# Reshaping a minibinder's interface with pantothenate kinase

The target is pantothenate kinase from Actinomycetes.

Target sequence: MTAPPVVRLSPDGRELDSLLGPQVRLLGVSGSPGAGKSTLAAALALRLGGRVVPMDGFHYADVELRRRGLLARKGAPETFDAEGYAALLARVRERRAGEAPVVAPAFERDLEQPLAGAVAVPDEAHEETGLVVTEGNYLLLDEPRWAAVRTPLDAVWHVVVDEPLRRGRLLARHEAYGKSAADAAAWVASVDDPNAVLVEGVRHRADLVLDLTAWSPAGGSGLP

Starting binder: SRFFERLLRVRSSYFGREEFERLFRPALRRRTGARSFDDFDEGDFDDFDELLRAFLAFFFYFAD

Folding the sequences together gives this model.
């Protein structure tokens, strides 16, 4: 099996204006924790006029995790409603202009649980492109549940970044959300790093690998 | 404005309004000196570029 092509973004991310084929309407972006998949999805939506549906809204609520005996596994692939995610993405793909929006859940950080109906996918303001970007760690996993999530997607890009940069972003984010430096380091070692190993093990299944190391969206502009 | 609408739509996928304003306002001030979106002229390219940069820098720290 051949490795997917790798594109290294320039500092201004100009390549994003032309990498996406005009027929791609439902794009998946996968990557390890801290690699920048949410930032890339946001940048695509801003540059091209689209909507973002994050995977994180499909995380099970604590009541369901408890029923499954998975509370200690929060964040792992089995703690997400992949079947609901696949069904929602199929509805997004099948939606026609003029129909009611498809609504997706969002992860509510103050509750640390999903909030239903928080993300409407109304295409009316951006009917020209119709682009929807969905992003999450597990879009490339080959087990049946996650393979079903991929089925409605036109393409899946995998994002990577230099390891020290990825790790630095992860630690900073955990600290920004209230962990001490020691707790952040422990969480990265015990949760984020094992998830990264799993996700990187299936990178070869991507249609494209996008290296974000040189990309500096804080210092560059690609928008008209 | 169209840019503001795109930005707010992206924001709504990731953050509640109160959380976003609490986290973003300090970051915006540090990078641009502006206190809020109202300090930007949406028709001025330099203002637009500064807001975009601040918004995407924010995503690296608070979303991924």
């Amino acid at each position: 099996m051949t490795a997917p092509p790798v594109v290294r973004l320039s500092p201004d991310g100009r390549e994003l204006d032309s990498l996406l084929g005009p027929q791609v309407r439902l794009l998946g972006v996968s990557g390890s924790p801290g690699a920048g998949k949410s930032t890339l999805a946001a940048a695509l939506a801003l540059r091209l006029g689209g909507r973002v549906v994050p995977m994180d809204g499909f995380h099970y609520a604590d009541v369901e995790l408890r029923r499954r005996g998975l509370l200690a596994r929060k964040g792992a692939p089995e703690t997400f409603d992949a079947e609901g995610y696949a069904a929602l993405l199929a509805r997004v793909r099948e939606r026609r202009a003029g129909e009611a929006p498809v609504v997706a859940p969002a992860f509510e950080r103050d509750l640390e649980q999903p909030l239903a109906g928080a993300v409407a996918v109304p295409d009316e303001a951006h009917e020209e492109t119709g682009l929807v970007v969905t992003e999450g760690n597990y879009l490339l996993l080959d087990e049946p549940r996650w393979a079903a999530v991929r089925t409605p997607l036109d393409a899946v890009w995998h994002v990577v970044v230099d390891e020290p940069l990825r790790r630095g972003r992860l630690l900073a984010r955990h600290e920004a959300y209230g962990k001490s430096a020691a707790d952040a380091a422990a969480w990265v070692a015990s949760v984020d790093d094992p998830n990264a190993v799993l996700v990187e093990g299936v990178r070869h299944r991507a249609d494209l690998v996008l290296d974000l190391t040189a990309w500096s969206p804080a210092g560059g502009s690609g928008l008209p | 404005s169209r840019f503001f609408e795109r930005l707010l739509r992206v924001r709504s996928s990731y953050f509640g309004r109160e959380e976003f304003e609490r986290l973003f306002r300090p970051a915006l001030r540090r990078r641009t000196g502006a206190r809020s979106f109202d300090d930007f002229d949406e028709g001025d390219f330099d203002d637009f570029d500064e807001l975009l940069r601040a918004f995407l820098a924010f995503f690296f720290y608070f979303a991924d």

Every structure and outcome here comes from computation, not from an assay.

## S12E+Y14D+R22Y

In binder helix 1, Ser12 hydrogen-bonds to target Arg51, while Tyr14 rests against target Ser38, Val52 and Pro54 and hydrogen-bonds to Glu135. Arg22, in helix 2, grazes target Asp110.

This candidate's predicted binding is far weaker than the starting design's. No reliable pose emerges, though replacing a well-packed ring with a carboxylate beside target Glu135 is a plausible cause.

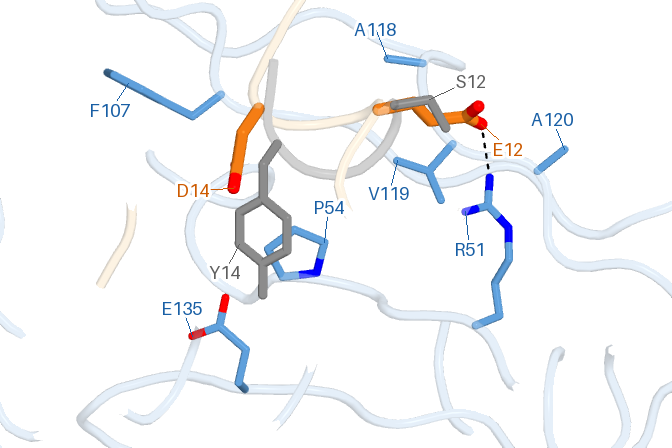
Y14D and S12E near target Arg51, Pro54 and Glu135, with old side chains gray, new ones orange and target residues blue. Throughout, dashed lines are the polar contacts of just the one model drawn; some don't hold up in repeat predictions, and the text doesn't count them.

## Y61R

Tyr61, in binder helix 4, lies against target Ala172.

The swap is predicted to enhance affinity and is carried forward. Arg61 leans on target Ala176 instead, and binder Phe3 picks up target Leu46, while helix 1 loses hydrogen bonds to target Arg51. These exchanges don't clearly explain the gain.

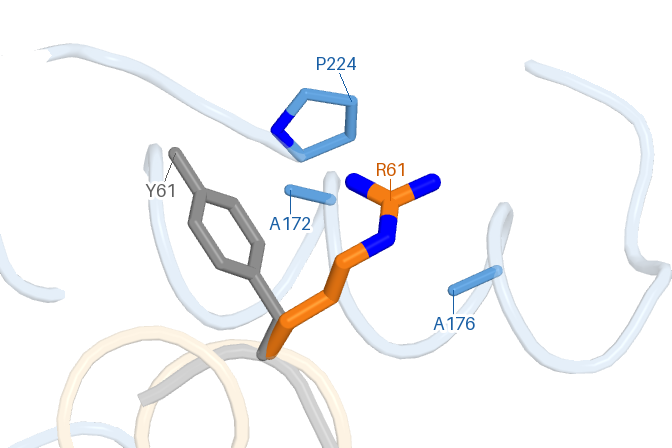
Y61R with target Ala172, Ala176 and Pro224.

## D64Y

The binder's terminal Asp64 forms salt bridges with target Lys37 and Arg173 and hydrogen-bonds to the backbone of Gly34.

Swapping in tyrosine is expected to leave a far weaker binder. The ring settles against target Arg109 and Arg173, and the salt bridges vanish. Beyond the lost charge, a bulky ring probably fits this polar site poorly.

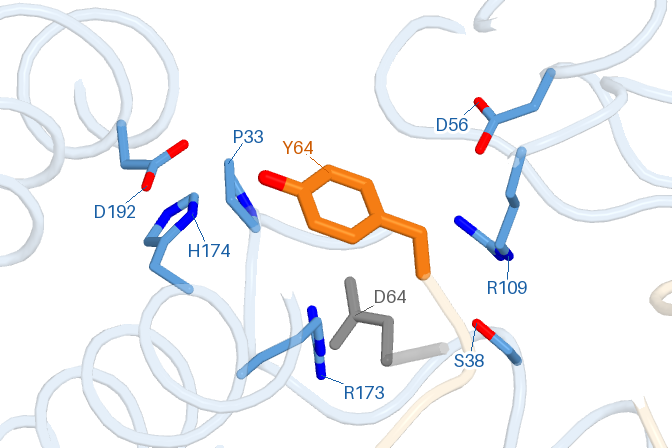
D64Y with target Ser38, Arg109 and Arg173.

## L7V+E50D+F62Y

Leu7 in binder helix 1 brushes target Leu46. In helix 4, Glu50 makes no lasting contact, and Phe62 lies against target Ala176 and Tyr177.

With these swaps, the binder likely ranks below the best design so far. Val7 packs against target Leu46, Asp50 stays clear, and Tyr62 keeps the old ring's partners, so the contacts leave the drop unexplained.

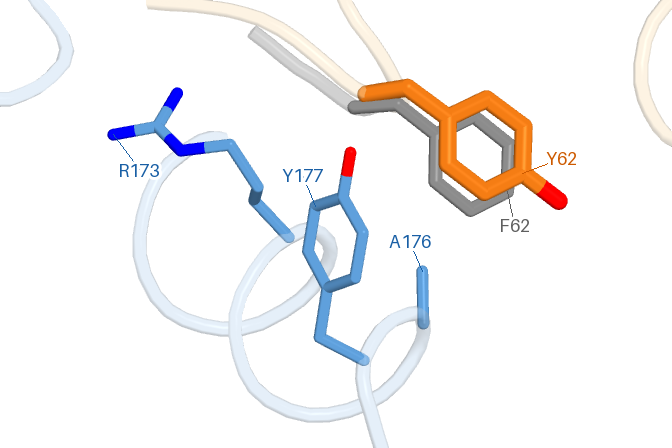
F62Y with target Arg173, Ala176 and Tyr177.

## L52E+F59M+F62Y

Along binder helix 4, Leu52 skims target Leu46, Phe59 covers target Ser38, Thr39 and Ala42, and Phe62 meets target Ala176 and Tyr177.

Predicted affinity goes up, and all three swaps stay. Glu52 forms a salt bridge with target Arg47, while Met59 and Tyr62 preserve the earlier contacts. Turning a marginal hydrophobic contact into a charge pair may help, but no swap can be credited alone.

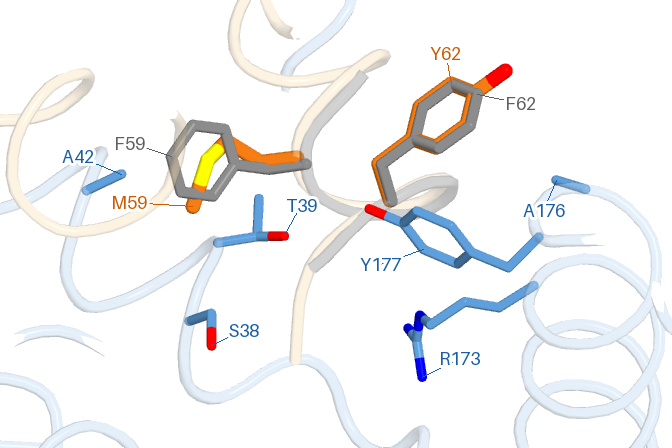
F62Y and F59M with target Thr39, Ala42, Ala176 and Tyr177.

## V10M+R30W+R61D

Binder Val10, in helix 1, sits on target Ala42. Arg30 in helix 2 just reaches target Pro224, and Arg61 now only skims target Ala172, Arg173 and Ala176.

Carrying these swaps, the binder is predicted to be far weaker than the best design so far. Met10 extends to target Leu46 and Val52, Trp30 covers target Leu223 and Pro224, and Asp61 grazes target Arg173. However, binder Arg2 and Arg6 lose their salt bridges to target Glu128, suggesting that the added packing comes with a displaced helix 1.

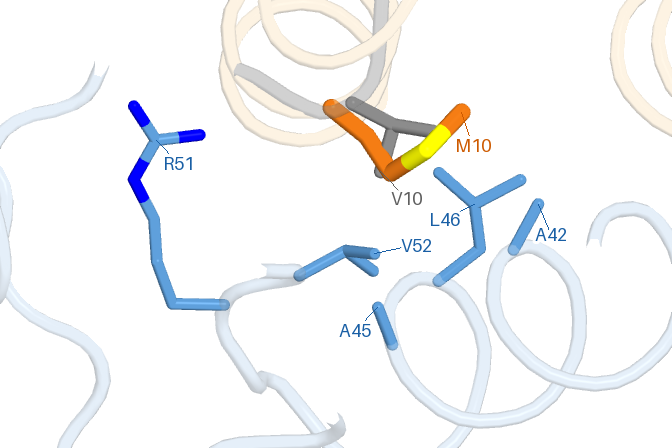
V10M with target Ala42, Leu46 and Val52.

## S13F+R61Y+A63L

Ser13 in binder helix 1 hydrogen-bonds to the backbone of target Val52 and touches Pro54. Arg61 lies loosely near target Ala176, and the backbone of Ala63, in the binder's tail, bonds to target Arg173.

Modelled binding is weaker than that of the best design so far. Phe13 meets target Arg51, Val52 and Val119, Tyr61 meets target Ala176, Leu223 and Pro224, and Leu63 meets target Ser38. This packing may not repay the loss of the serine's hydrogen bond, though the swaps cannot be separated.

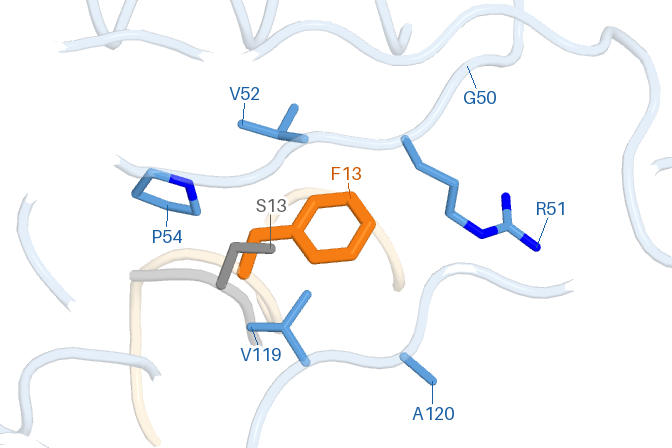
S13F with target Arg51, Val52 and Val119.

## Y14D

Binder Tyr14 still nestles among target Ser38, Val52 and Pro54, hydrogen-bonded to Glu135.

This lone swap is computed to reduce affinity sharply. Asp14 gives up those contacts and sits near target Asp56, and binder Arg2 and Phe3 lose their holds too. Lost packing and repulsion between acids are the likely causes, and could also account for the first candidate's result.

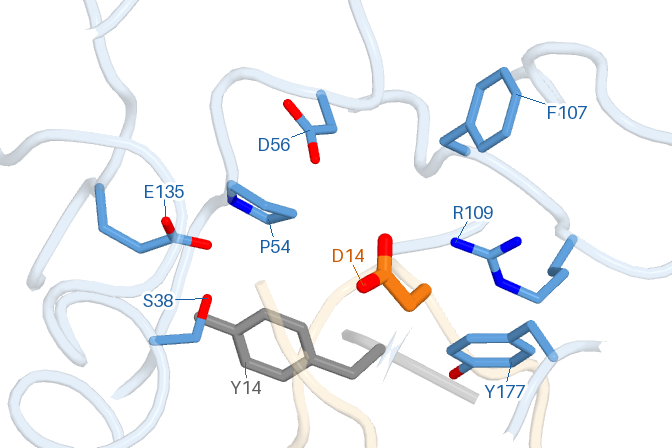
Y14D with target Ser38, Pro54, Asp56 and Glu135.

## F3Y+Y14H+F15W

In binder helix 1, Phe3 touches target Leu46 and Tyr14 fills its niche beside target Glu135. Phe15, in the following loop, leans on target Arg109.

Swapping in this trio is expected to weaken binding. Tyr3 keeps its partner and Trp15 hydrogen-bonds to target Tyr177, but His14 makes only glancing contacts. The smaller ring probably cannot supply tyrosine's combination of packing and hydrogen bonding.

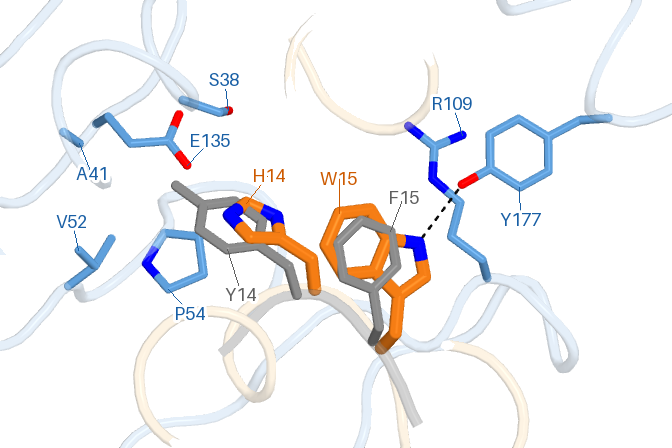
Y14H and F15W with target Arg109, Glu135 and Tyr177.

## F60A

Phe60, in binder helix 4, packs among target Thr39, Arg169, Trp215 and Pro217.

With alanine there, the binder is predicted to rank alongside the best design so far, so Phe60 stays. Only the backbone hydrogen bond to target Thr39 survives. Well surrounded as it looks, the ring apparently contributes little.

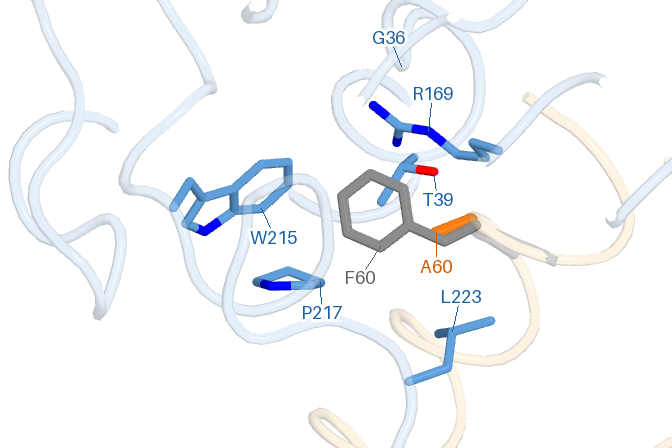
F60A with target Thr39, Arg169, Trp215 and Pro217.

## R9K+F60L+D64A

Arg9, in binder helix 1, lies against target Arg51 and pairs with Glu128. Phe60 sits by target Trp215, and Asp64 bridges target Lys37 and Arg173.

Predicted affinity stays about the same, and the swaps are not kept. Lys9 and Ala64 bond through their backbones but lack the salt bridges, and Leu60 retains most of the packing. New hydrogen bonds from binder Ser12 and Ser13 to target Arg51 may compensate. Alanine being tolerated here suggests that D64Y suffers at least partly from bulk.

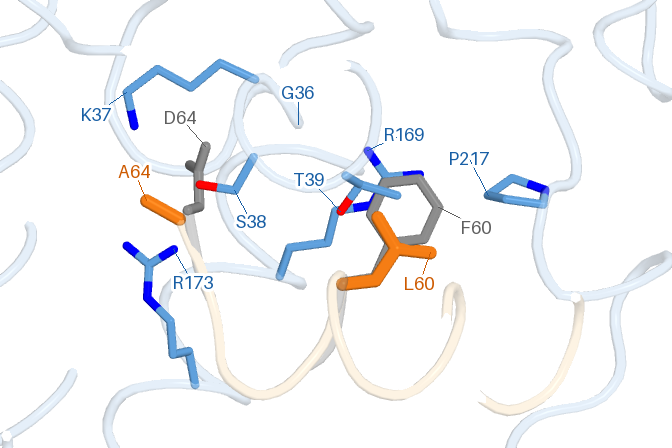
D64A and F60L with target Lys37, Thr39, Arg169 and Arg173.

## S12E+A27L+F37L

Binder Ser12 grazes target Ala118. Ala27 in helix 2 and Phe37 in helix 3 have no persistent target contact.

This candidate is predicted to bind more strongly and becomes the best design so far. Leu27 and Arg61 both gain contact with target Pro224, while Glu12 remains peripheral and Leu37 stays off the interface. Better packing around the target's terminal proline is a reasonable guess, though no swap is isolated.

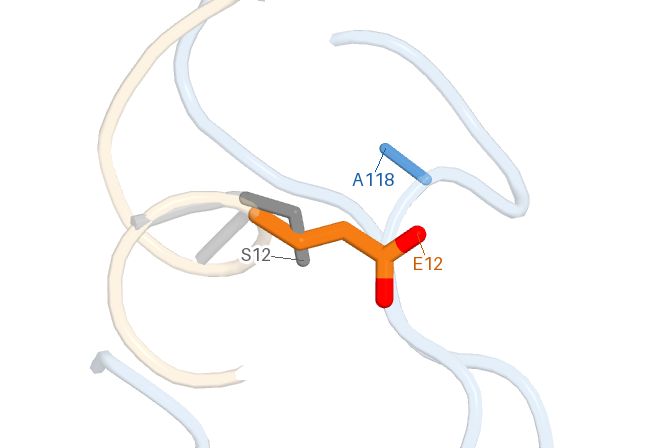
S12E beside target Ala118.

## A54F

Ala54, in binder helix 4, has no regular partner on the target.

Computed binding is weaker than that of the best design so far. Phe54 reaches target Leu223, but binder Arg6 and Arg31 lose hydrogen bonds to the target backbone, and Arg61 leaves target Pro224. The ring may disturb the way the target's tail lies against the binder.

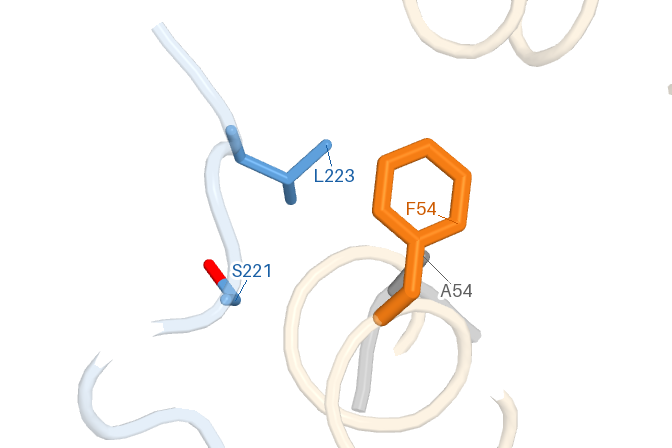
A54F with target Ser221 and Leu223.

## R6H+R9G+Y62Q

In binder helix 1, Arg6 hydrogen-bonds to the backbone of target Leu46 and Arg47 and, like Arg9, pairs with target Glu128. Tyr62 rests on target Ala176 and Tyr177.

The combination is predicted to reduce affinity greatly. His6 bonds to the backbone of target Ala45 and Gly50, but both salt bridges disappear, and Gln62 keeps only its backbone bond. Lost charge pairing, lost ring packing and a helix-loosening glycine could all contribute.

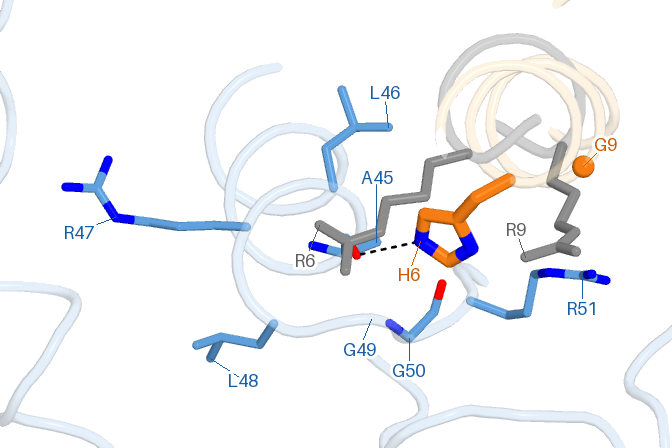
R6H and R9G with target Ala45, Leu46, Gly50 and Arg51.

## G16S

Gly16, in the loop after binder helix 1, lightly touches target Glu108.

Swapping in serine is expected to leave an about equally good binder, so glycine stays. Ser16 makes the same faint contact, which probably explains why little changes.

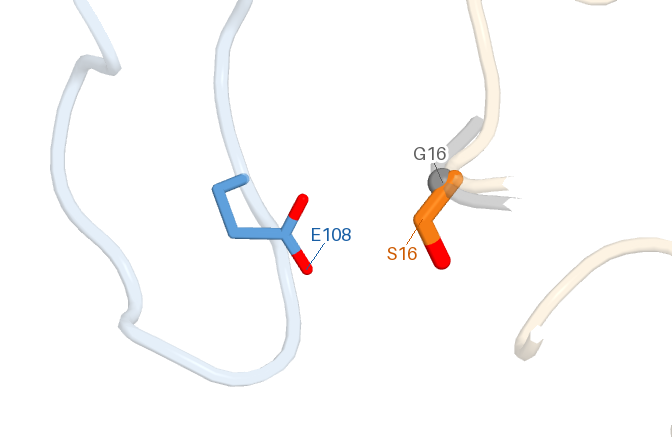
G16S beside target Glu108.

## The final design

The best design overall carries S12E+A27L+F37L+L52E+F59M+Y61R+F62Y. It is predicted to bind far better than the starting design, with a confidently modelled interface.

Final sequence: SRFFERLLRVRESYFGREEFERLFRPLLRRRTGARSLDDFDEGDFDDFDELERAFLAFMFRYAD

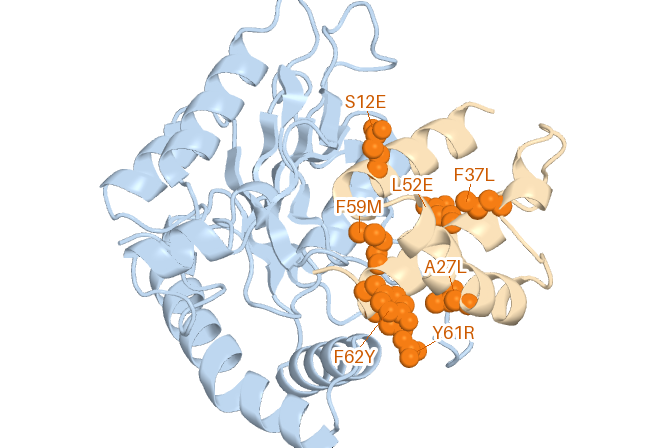
The final complex, with the target pale blue, the binder pale orange and side chains that differ from the start as orange spheres.

## What this target wants

The predictions favor an interface carried by binder helices 1 and 4. The clearest preference is for Tyr14, which packs against target Val52 and Pro54 while bonding to Glu135. Grouped swaps also point to arginines at binder positions 2 and 6 facing target Glu128, a compact Val10 and a hydrogen-bonding Ser13.

In helix 4, arginine is favored over tyrosine at 61. Leu56 and Met59 give hydrophobic cover to target Thr39 and Ala42, and an aromatic ring at 62 meets target Tyr177. Binder Glu52 and Leu27 are supported only in combinations, and Glu52's salt bridge is not among the final contacts. Position 60 tolerates a smaller side chain, and 64 accepts aspartate or, in one combination, alanine.

The predictions argue against aspartate at 14 and bulky rings at 54 or 64. More generally, they tend to disfavor extra packing that costs the binder's arginines their salt bridges and hydrogen bonds.